The starting design is a 75-residue, three-helix minibinder set against a DUF35 domain-containing protein from Actinomycetes. All structures and binding effects here are model predictions, not experimental findings.

Target: MPRPADALPADFADIHPDAWTEPFWLATREHRLTIPKCTNCDTFRFPPGPFCHVCRRQEVEQVEISGVGTVYTYTVVRHAVVPALAGSVPYVIAVLEFDDAPGVRMIANIVESDVDAVRVGSRVQLAWDDIDDEVTVPRFRPAAG

Starting design: GKKKEIRKFWFLLQRVYSYADDFFEAKKDDLSDDELIKLLRKYAKEMLRESGGLSPEMASEIIAILELLVKKELS

Backbone model:
Amino acid sequence: MPRPADALPADFADIHPDAWTEPFWLATREHRLTIPKCTNCDTFRFPPGPFCHVCRRQEVEQVEISGVGTVYTYTVVRHAVVPALAGSVPYVIAVLEFDDAPGVRMIANIVESDVDAVRVGSRVQLAWDDIDDEVTVPRFRPAAG
Amino acid sequence: GKKKEIRKFWFLLQRVYSYADDFFEAKKDDLSDDELIKLLRKYAKEMLRESGGLSPEMASEIIAILELLVKKELS
């Protein structure tokens, strides 16, 4: 795991923009959230990549999950670095864990909520953002209650 | 186009955070919080530069988000 300070991480070399993420994006257009699961050891891997971090095998099954989960940690972004996002602040970025995909942590916006209401442990559910005909992004809202 | 940039931004954020989380666990006993954040920023910049396909402004936004999340975890 530890690396010399000037070396690129091996995991970075495995990032291929469309090859490993295409099934994810295709599913989101149908409002389905899918996570790859290793067919050898049943470990979920996210973000998608070529190798299981447990057994190093490549083959995966795409598993649809409910998207019900829990805020592991979060932050409220109040100052945008990019001027185009200045009108979007404040917004919540959360790291989420999911009831039916153990070990997965996914970063997403929390929407349809007062930014000050989000807590570690808050329950969330999917809130699909159909940006246009081609791109749909999973966002999350507070779970009903 | 900008549509592909949204998808790339989304997954690069996931990748950079996943690396930062693993790196933090590996290094936290060896480095101060400030040293850890500085080194994570350096590696995140390298990862984003090598990935290509994002404007410098969007890459800077990922780094800013990463720093906020990591600082929250350290506190």
């Amino acid at each position: 795991m530890p690396r010399p300070a000037d070396a690129l991480p091996a995991d970075f070399a495995d990032i291929h923009p469309d090859a490993w993420t295409e099934p994810f994006w295709l599913a989101t257009r149908e409002h389905r959230l899918t996570i790859p699961k290793c067919t050898n050891c049943d470990t979920f891997r996210f973000p998608p990549g070529p190798f299981c971090h447990v057994c190093r095998r490549q083959e995966v099954e795409q598993v649809e999950i409910s998207g019900v989960g829990t805020v592991y940690t979060y932050t409220v972004v109040r100052h945008a670095v990019v001027p185009a996002l200045a009108g979007s602040v404040p917004y919540v970025i959360a790291v989420l864990e999911f009831d039916d995909a153990p070990g997965v942590r996914m970063i997403a916006n929390i929407v349809e909520s007062d930014v000050d209401a989000v807590r570690v442990g808050s329950r969330v559910q999917l809130a699909w953002d159909d940006i246009d005909d081609e791109v749909t992004v999973p966002r999350f809202r507070p779970a009903a209650g | 186009g900008k549509k592909k940039e949204i998808r790339k931004f989304w997954f690069l954020l996931q990748r950079v955070y996943s690396y930062a989380d693993d790196f933090f666990e590996a290094k936290k006993d060896d480095l101060s919080d400030d040293e850890l954040i500085k080194l994570l920023r350096k590696y995140a910049k390298e990862m984003l530069r090598e990935s290509g396909g994002l404007s410098p402004e969007m890459a800077s936004e990922i780094i800013a988000i990463l720093e906020l999340l990591v600082k929250k975890e350290l506190s």

Binder helix 1 lays W10 and F11 against the target's aromatic F24, W25 and F46. Further along, binder Q14 hydrogen-bonds to the backbone of target I107, and binder D21 forms a salt bridge with target R105. Helix 3 runs from the target loop holding V81 and V82 to the strands holding T75, I93 and V95. Each step makes substitutions in the parent sequence, the best binder so far, and is compared with it.

## Step 1: Y17I and S18D

Are Y17I and S18D deleterious to binding of the target?

Result: Yes, they are predicted to be strongly deleterious. I17 keeps the tyrosine's contacts with target V95 and I107 and adds R105, while D18 loses a faint contact with target P47. The binder shifts position, perhaps because a branched side chain fits differently from a flat ring.

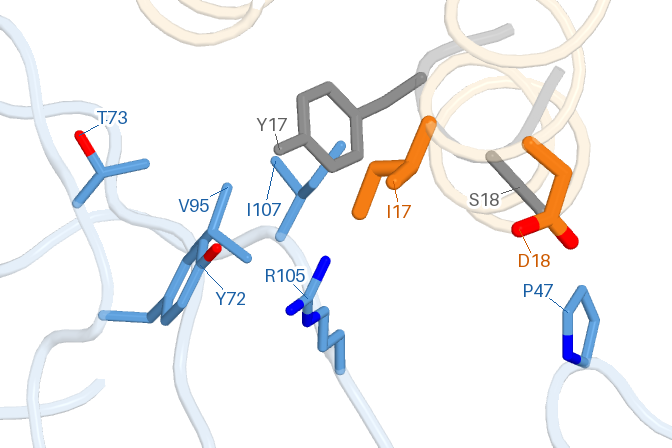
Y17I and S18D near target P47, V95 and I107, with old side chains gray, new ones orange and target residues blue. Dashes in these pictures mark polar contacts in a single prediction; the text follows the consensus of the predictions, so the two can differ.

## Step 2: I6A, D21Q and E61N

Do I6A, D21Q and E61N reduce the binder's affinity?

Result: Yes, predicted affinity decreases. A6 no longer reaches target I131, and Q21 trades the salt bridge with target R105 for a hydrogen bond. N61 still touches target V82 but loses the glutamate's hydrogen bonds to the V81 and V82 backbone and to Y91. The binder shifts, and any of these losses could contribute.

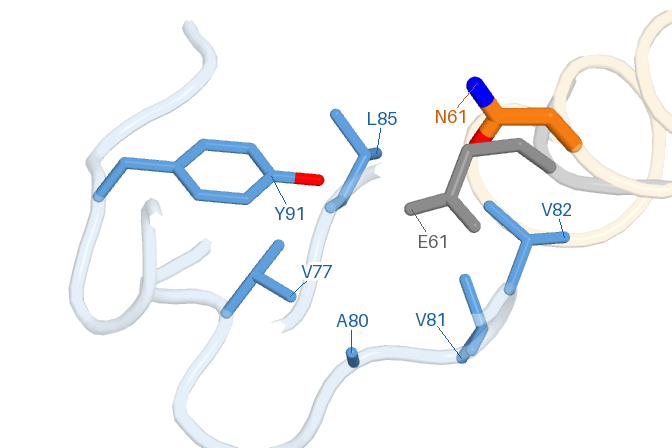
E61N beside target V81, V82, L85 and Y91.

## Step 3: R15K and E50D

Would you expect R15K and E50D to destabilise the complex?

Result: No, predicted stability stays about the same. K15 touches target P47, as the arginine does, and adds a salt bridge with target D14. Position 50 has no lasting target contact either way. Both substitutions conserve charge, and the parent sequence stands.

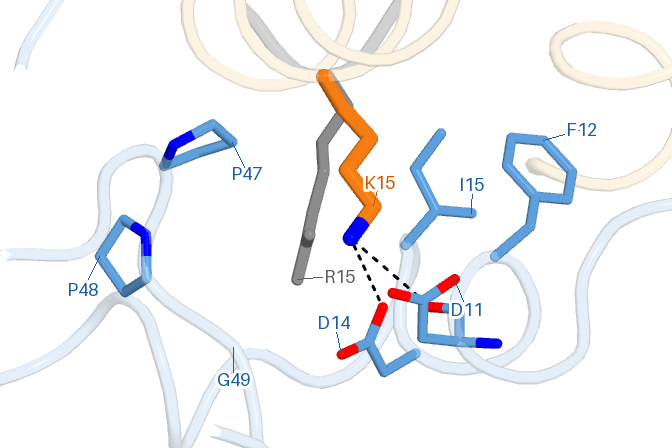
R15K beside target D14 and P47.

## Step 4: R15K, A26V and M47L

Do R15K, A26V and M47L improve binding, or are they a liability?

Result: Neither; they are predicted to be neutral. K15 now touches target F12 and P47, L47 in helix 2 reaches target L8 and F12, and V26 stays off the interface. Binder E61 loses its nonpolar contact with target V82, which may offset the gains. None is kept.

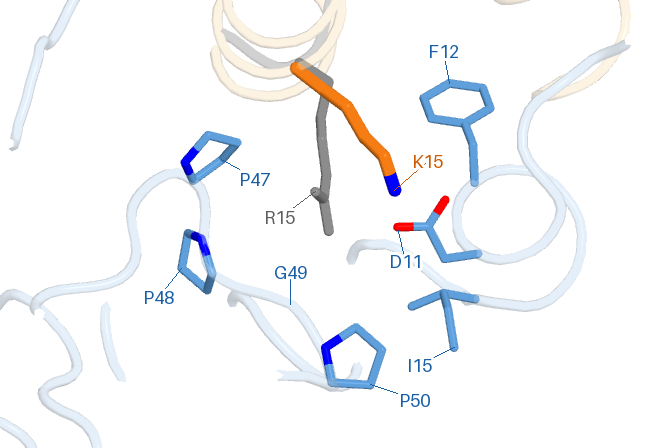
R15K beside target F12 and P47.

## Step 5: L68I and E73A

What happens to binding when the binder carries L68I and E73A?

Result: Predicted binding deteriorates. I68 keeps target T75 but loses V77, and A73 only grazes target Y72 and T73, where the glutamate rests against T73. The binder shifts. Earlier branching at 68 and a shorter side chain at 73 may leave this end of helix 3 less well seated.

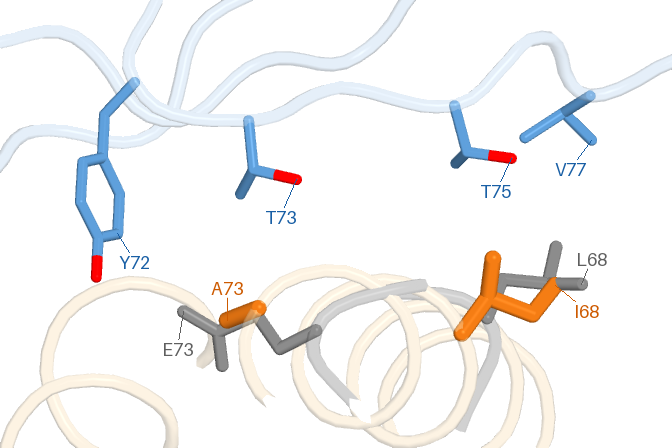
L68I and E73A against target T73, T75 and V77.

## Step 6: K42Y, S51V and K72W

Are K42Y, S51V and K72W deleterious to binding?

Result: Yes, the model finds them highly deleterious. W72 gives up the lysine's contact with target Y74 and meets T73 and V120 instead. V51 gains target I15, while Y42 has no lasting contact. The bulky indole may suit this strand poorly, but the contacts do not explain so large a drop.

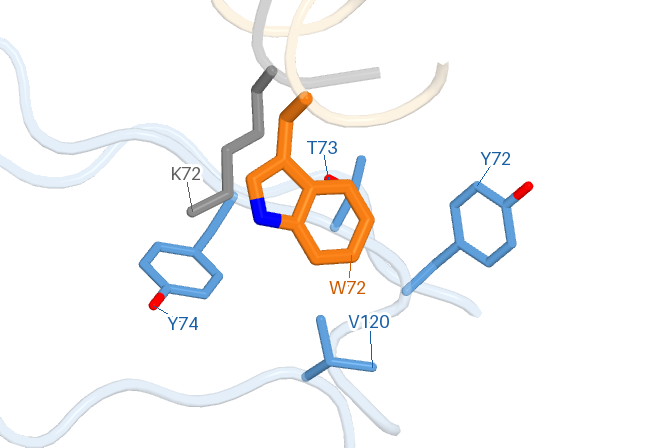
K72W among target T73, Y74 and V120.

## Step 7: K3M and L69Q

Do K3M and L69Q reduce affinity for the target?

Result: Yes, computed affinity falls sharply. M3 touches target D132 and V135 but cannot keep the salt bridge with E134. Q69 loses the leucine's contacts with target Y74, T75 and V95, plausibly because an amide suits that largely nonpolar patch poorly. The binder shifts, and its E61 loses hold of target V81 and V82.

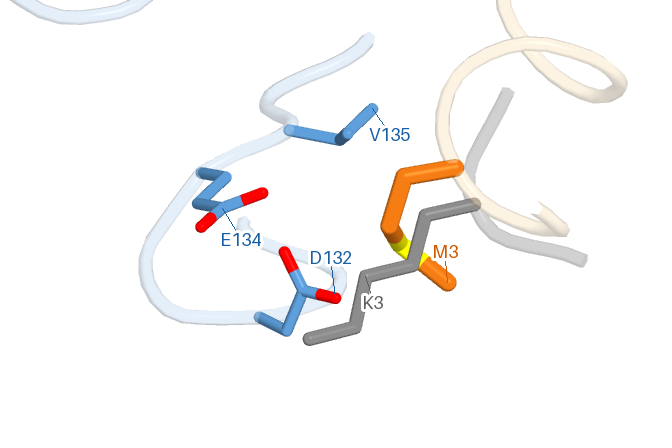
K3M beside target D132, E134 and V135.

## Step 8: F11Y, A64F and E73M

Would you expect F11Y, A64F and E73M to destabilise the complex?

Result: No, the complex is predicted to be stabilised. F64 rests against target V81, which alanine hardly reaches. Y11 keeps target T21 and P47 and gains P17, but leaves F24, W25, F46 and P48. M73 only brushes target T73. Binder L12 and R15 also gain target F12. Covering V81 may help, though no substitution is tested alone. All three enter the parent sequence.

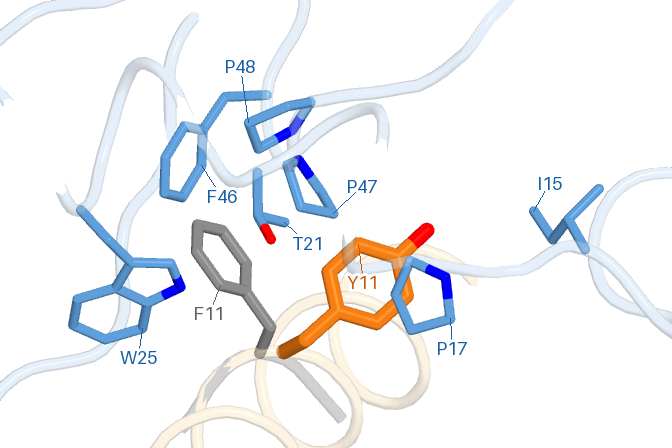
F11Y among target P17, T21, W25 and P47.

## Step 9: R7V, E25L and L69T

Do R7V, E25L and L69T improve binding, or are they a liability?

Result: They are a major predicted liability. V7 keeps target W25 but loses a salt bridge with target E22, and L25 stays off the interface. T69 merely skims the target strands where leucine meets Y74, T75, I93 and V95, and the binder shifts. As in step 7, polarity at 69 may be costly.

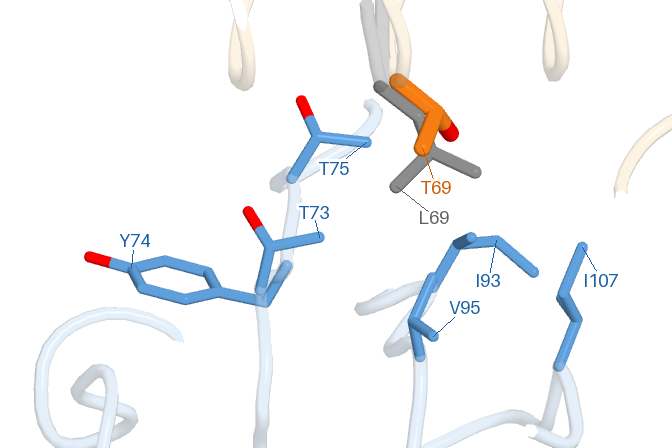
L69T facing target T75, I93 and V95.

## Step 10: Y17Q and L68R

What happens to binding with Y17Q and L68R?

Result: Modelled binding weakens. Q17 still touches target V95 and I107, but offers a polar amide in place of a ring. R68 hydrogen-bonds to target T75 and the V76 backbone while losing V77. The new bonds may not repay the lost nonpolar cover.

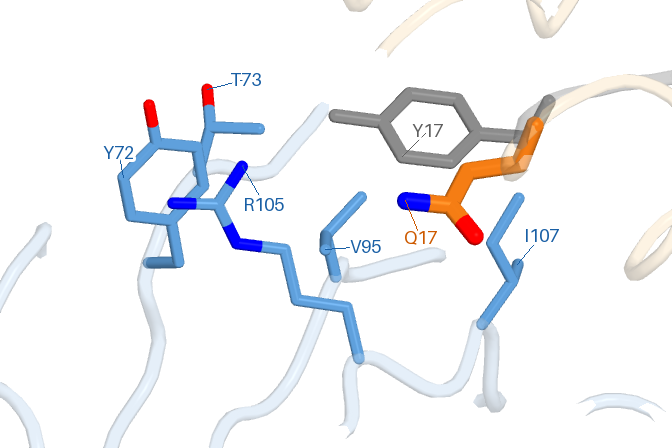
Y17Q beside target V95 and I107.

## Step 11: K3Y, Q14Y and S60G

Are K3Y, Q14Y and S60G deleterious to binding?

Result: Yes, severely so in the prediction, which cannot place the binder reliably. In the parent sequence, K3 touches target E134 and V135, S60 grazes target V81, and Q14 sits among target F46, P47 and I107, bonded to the I107 backbone. Tyrosine may crowd that site and glycine may loosen helix 3, but both ideas are conjecture.

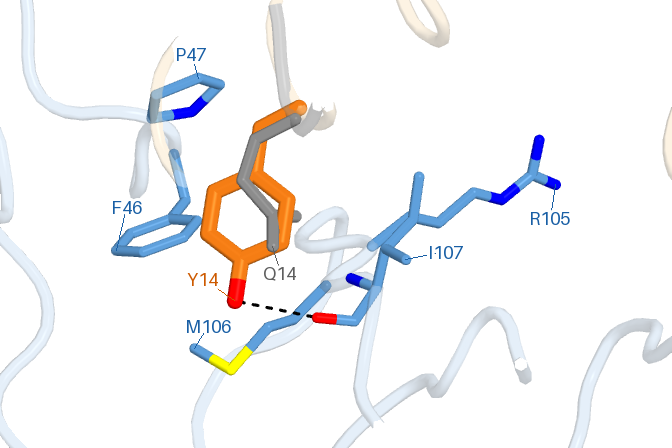
Q14Y with target F46, P47 and I107.

## Step 12: L13W and F64P

Do L13W and F64P reduce the binder's affinity?

Result: Yes, predicted affinity drops steeply. W13 keeps target I107 and adds I93, whereas P64 loses target V81. Binder L12 and S51 also lose target F12. Proline lacks the backbone NH that a helix needs, so it may distort helix 3, though the larger tryptophan could contribute too.

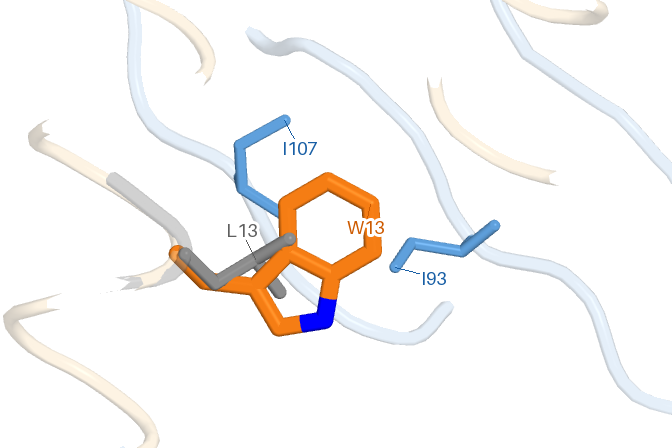
L13W beside target I93 and I107.

## Step 13: L48F, E61D and F64L

Would you expect L48F, E61D and F64L to destabilise the complex?

Result: Yes, it is predicted to be much less stable. D61 loses the hydrogen bonds to target Y91 and the V81 backbone, probably because it is too short. L64 keeps target V81 and takes up V77, which binder L68 loses. F48 gives up a faint contact with target F12.

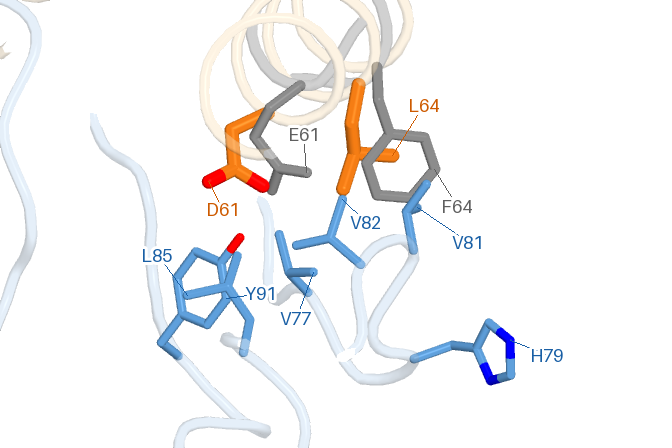
E61D and F64L near target V77, V81, L85 and Y91.

## Step 14: G1S and E61L

Do G1S and E61L improve binding, or are they a liability?

Result: They improve predicted binding. L61 gives up target L85 and the hydrogen bonds to V81 and Y91, and settles against V82, as does binder M58. S1 has no lasting target contact, so L61 is the likelier cause. Nonpolar contact seems able to replace the glutamate's bonds, whereas the short, polar N61 and D61 offer little in return. Both substitutions join the parent sequence.

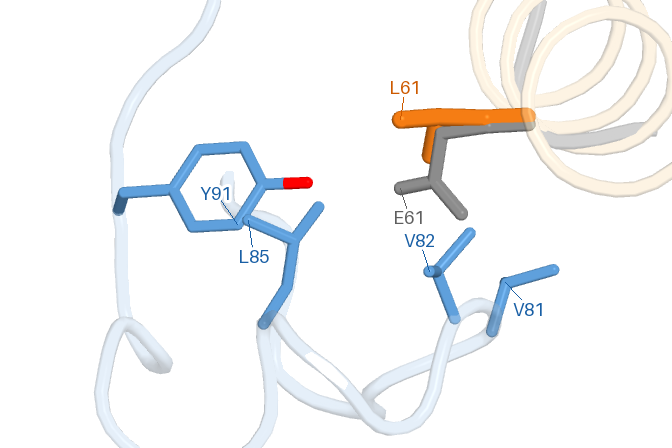
E61L beside target V81, V82, L85 and Y91.

## Step 15: Y11W, S51N and I65L

What happens to binding with Y11W, S51N and I65L?

Result: Binding is predicted to deteriorate. W11 gains target F24, W25 and F46 but loses P17 and the tyrosine's hydrogen bond to the P48 backbone. N51 still grazes target I15, and L65 still touches target I93. Binder R15 loses its salt bridge and backbone hydrogen bond with target D11. These polar losses may outweigh the added aromatic contact.

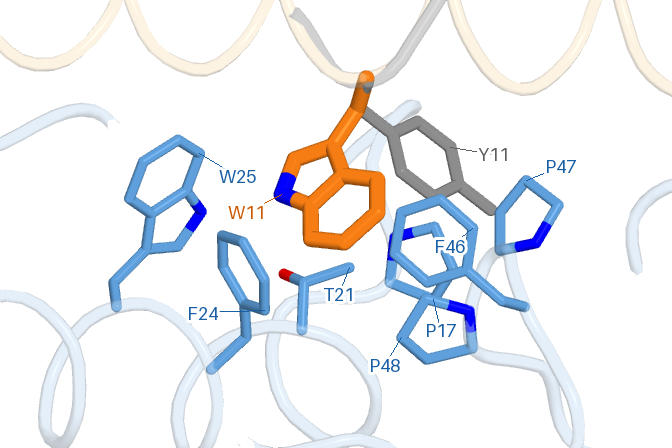
Y11W among target P17, F24, W25, F46 and P48.

## Step 16: Y17F and D22R

Are Y17F and D22R deleterious to binding?

Result: No, they are computed to be neutral. F17 keeps target V95 and I107, suggesting that the ring matters more than the hydroxyl. R22 swaps a salt bridge with target R3 for one with D6 and hydrogen-bonds to target H53, while binder R15 loses its bridge to target D11. Neither substitution is kept.

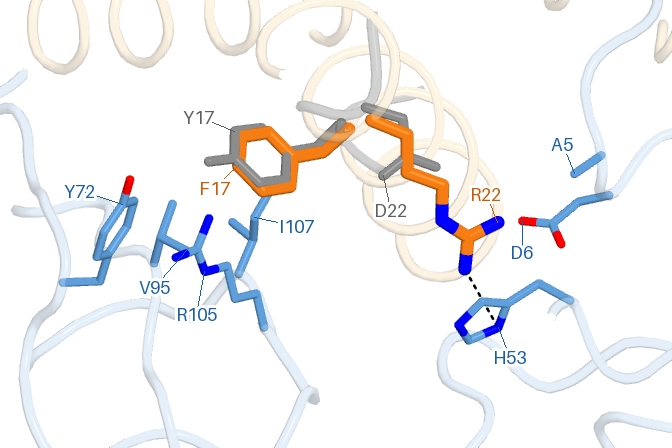
Y17F and D22R with target D6, H53, V95 and I107.

## Step 17: M47R and P56E

Do M47R and P56E reduce affinity for the target?

Result: Yes, expected affinity decreases. R47 leaves target L8 and F12 and only brushes A10, and binder R15 loses its bonds to target D11. Position 56 has no lasting contact either way. A charge probably suits this nonpolar patch less well than methionine or the leucine of step 4.

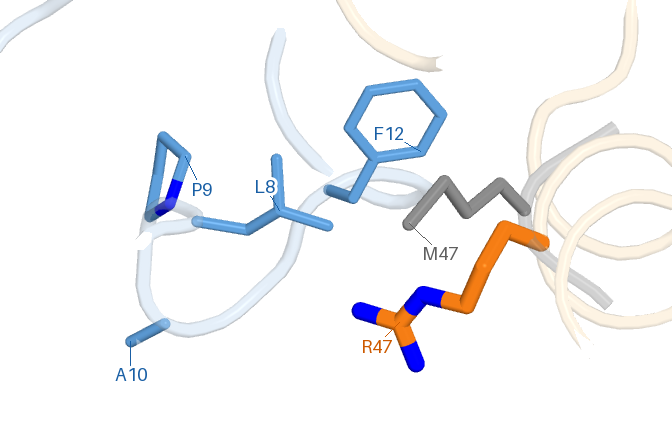
M47R near target L8, A10 and F12.

## Step 18: Y19F and L69V

Would you expect Y19F and L69V to destabilise the complex?

Result: No, modelled stability is about level, and the parent sequence stands. F19 keeps target P9 but loses R3. V69 only skims the target strands where leucine meets Y74, T75 and V95. Valine is close to threonine in size, which hints that polarity matters more than size here, although steps 7 and 9 carry other substitutions too.

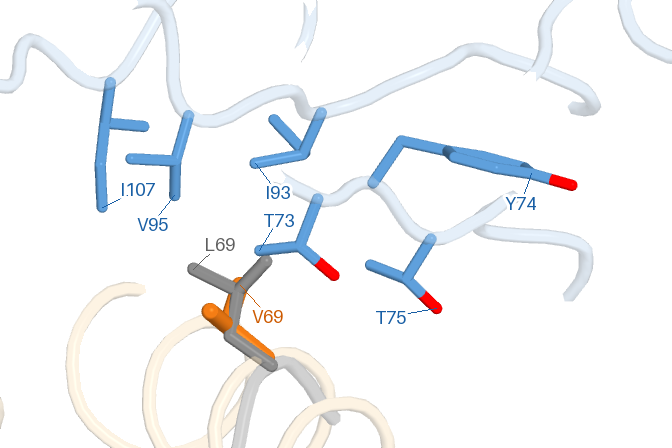
L69V facing target T75, I93 and V95.

## What the target wants

The best design comes from step 14 and carries G1S, F11Y, E61L, A64F and E73M. Its interface is confidently modelled, and it is predicted to bind far better than the start.

Final design: SKKKEIRKFWYLLQRVYSYADDFFEAKKDDLSDDELIKLLRKYAKEMLRESGGLSPEMASLIIFILELLVKKMLS

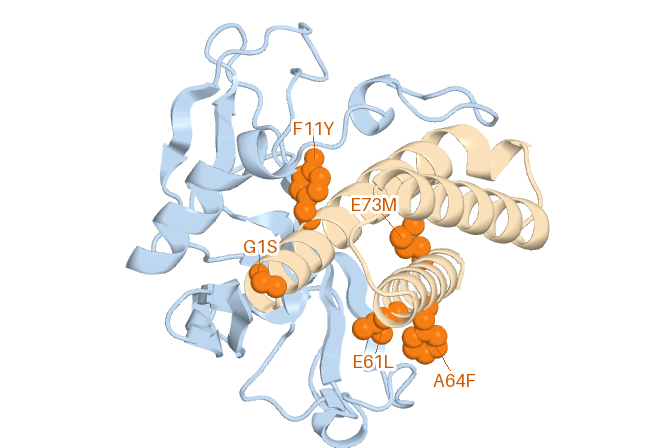
The final complex, with the target pale blue, the binder pale orange and side chains that differ from the start as orange spheres.

Because substitutions come in groups, preferences at single positions are inferences. On helix 1, the predictions favor keeping W10 against target F24, W25 and F46, with Y11 and Q14 bonding to the backbone of target P48 and I107. They favor an aromatic ring at 17 over target V95 and I107. The best design also pairs binder R15, D21 and D22 with target D11, R105 and R3, though the bridges at 15 and 22 seem replaceable.

Elsewhere they favor nonpolar side chains: methionine or leucine at 47 for target L8 and F12, L61 and F64 for target V82 and V81, L68 for target T75 and V77, and leucine or valine at 69. Designs fare worse with short polar residues at 61, polar residues at 69, arginine at 47 or 68, proline at 64, or larger aromatics at 11, 13, 14 or 72.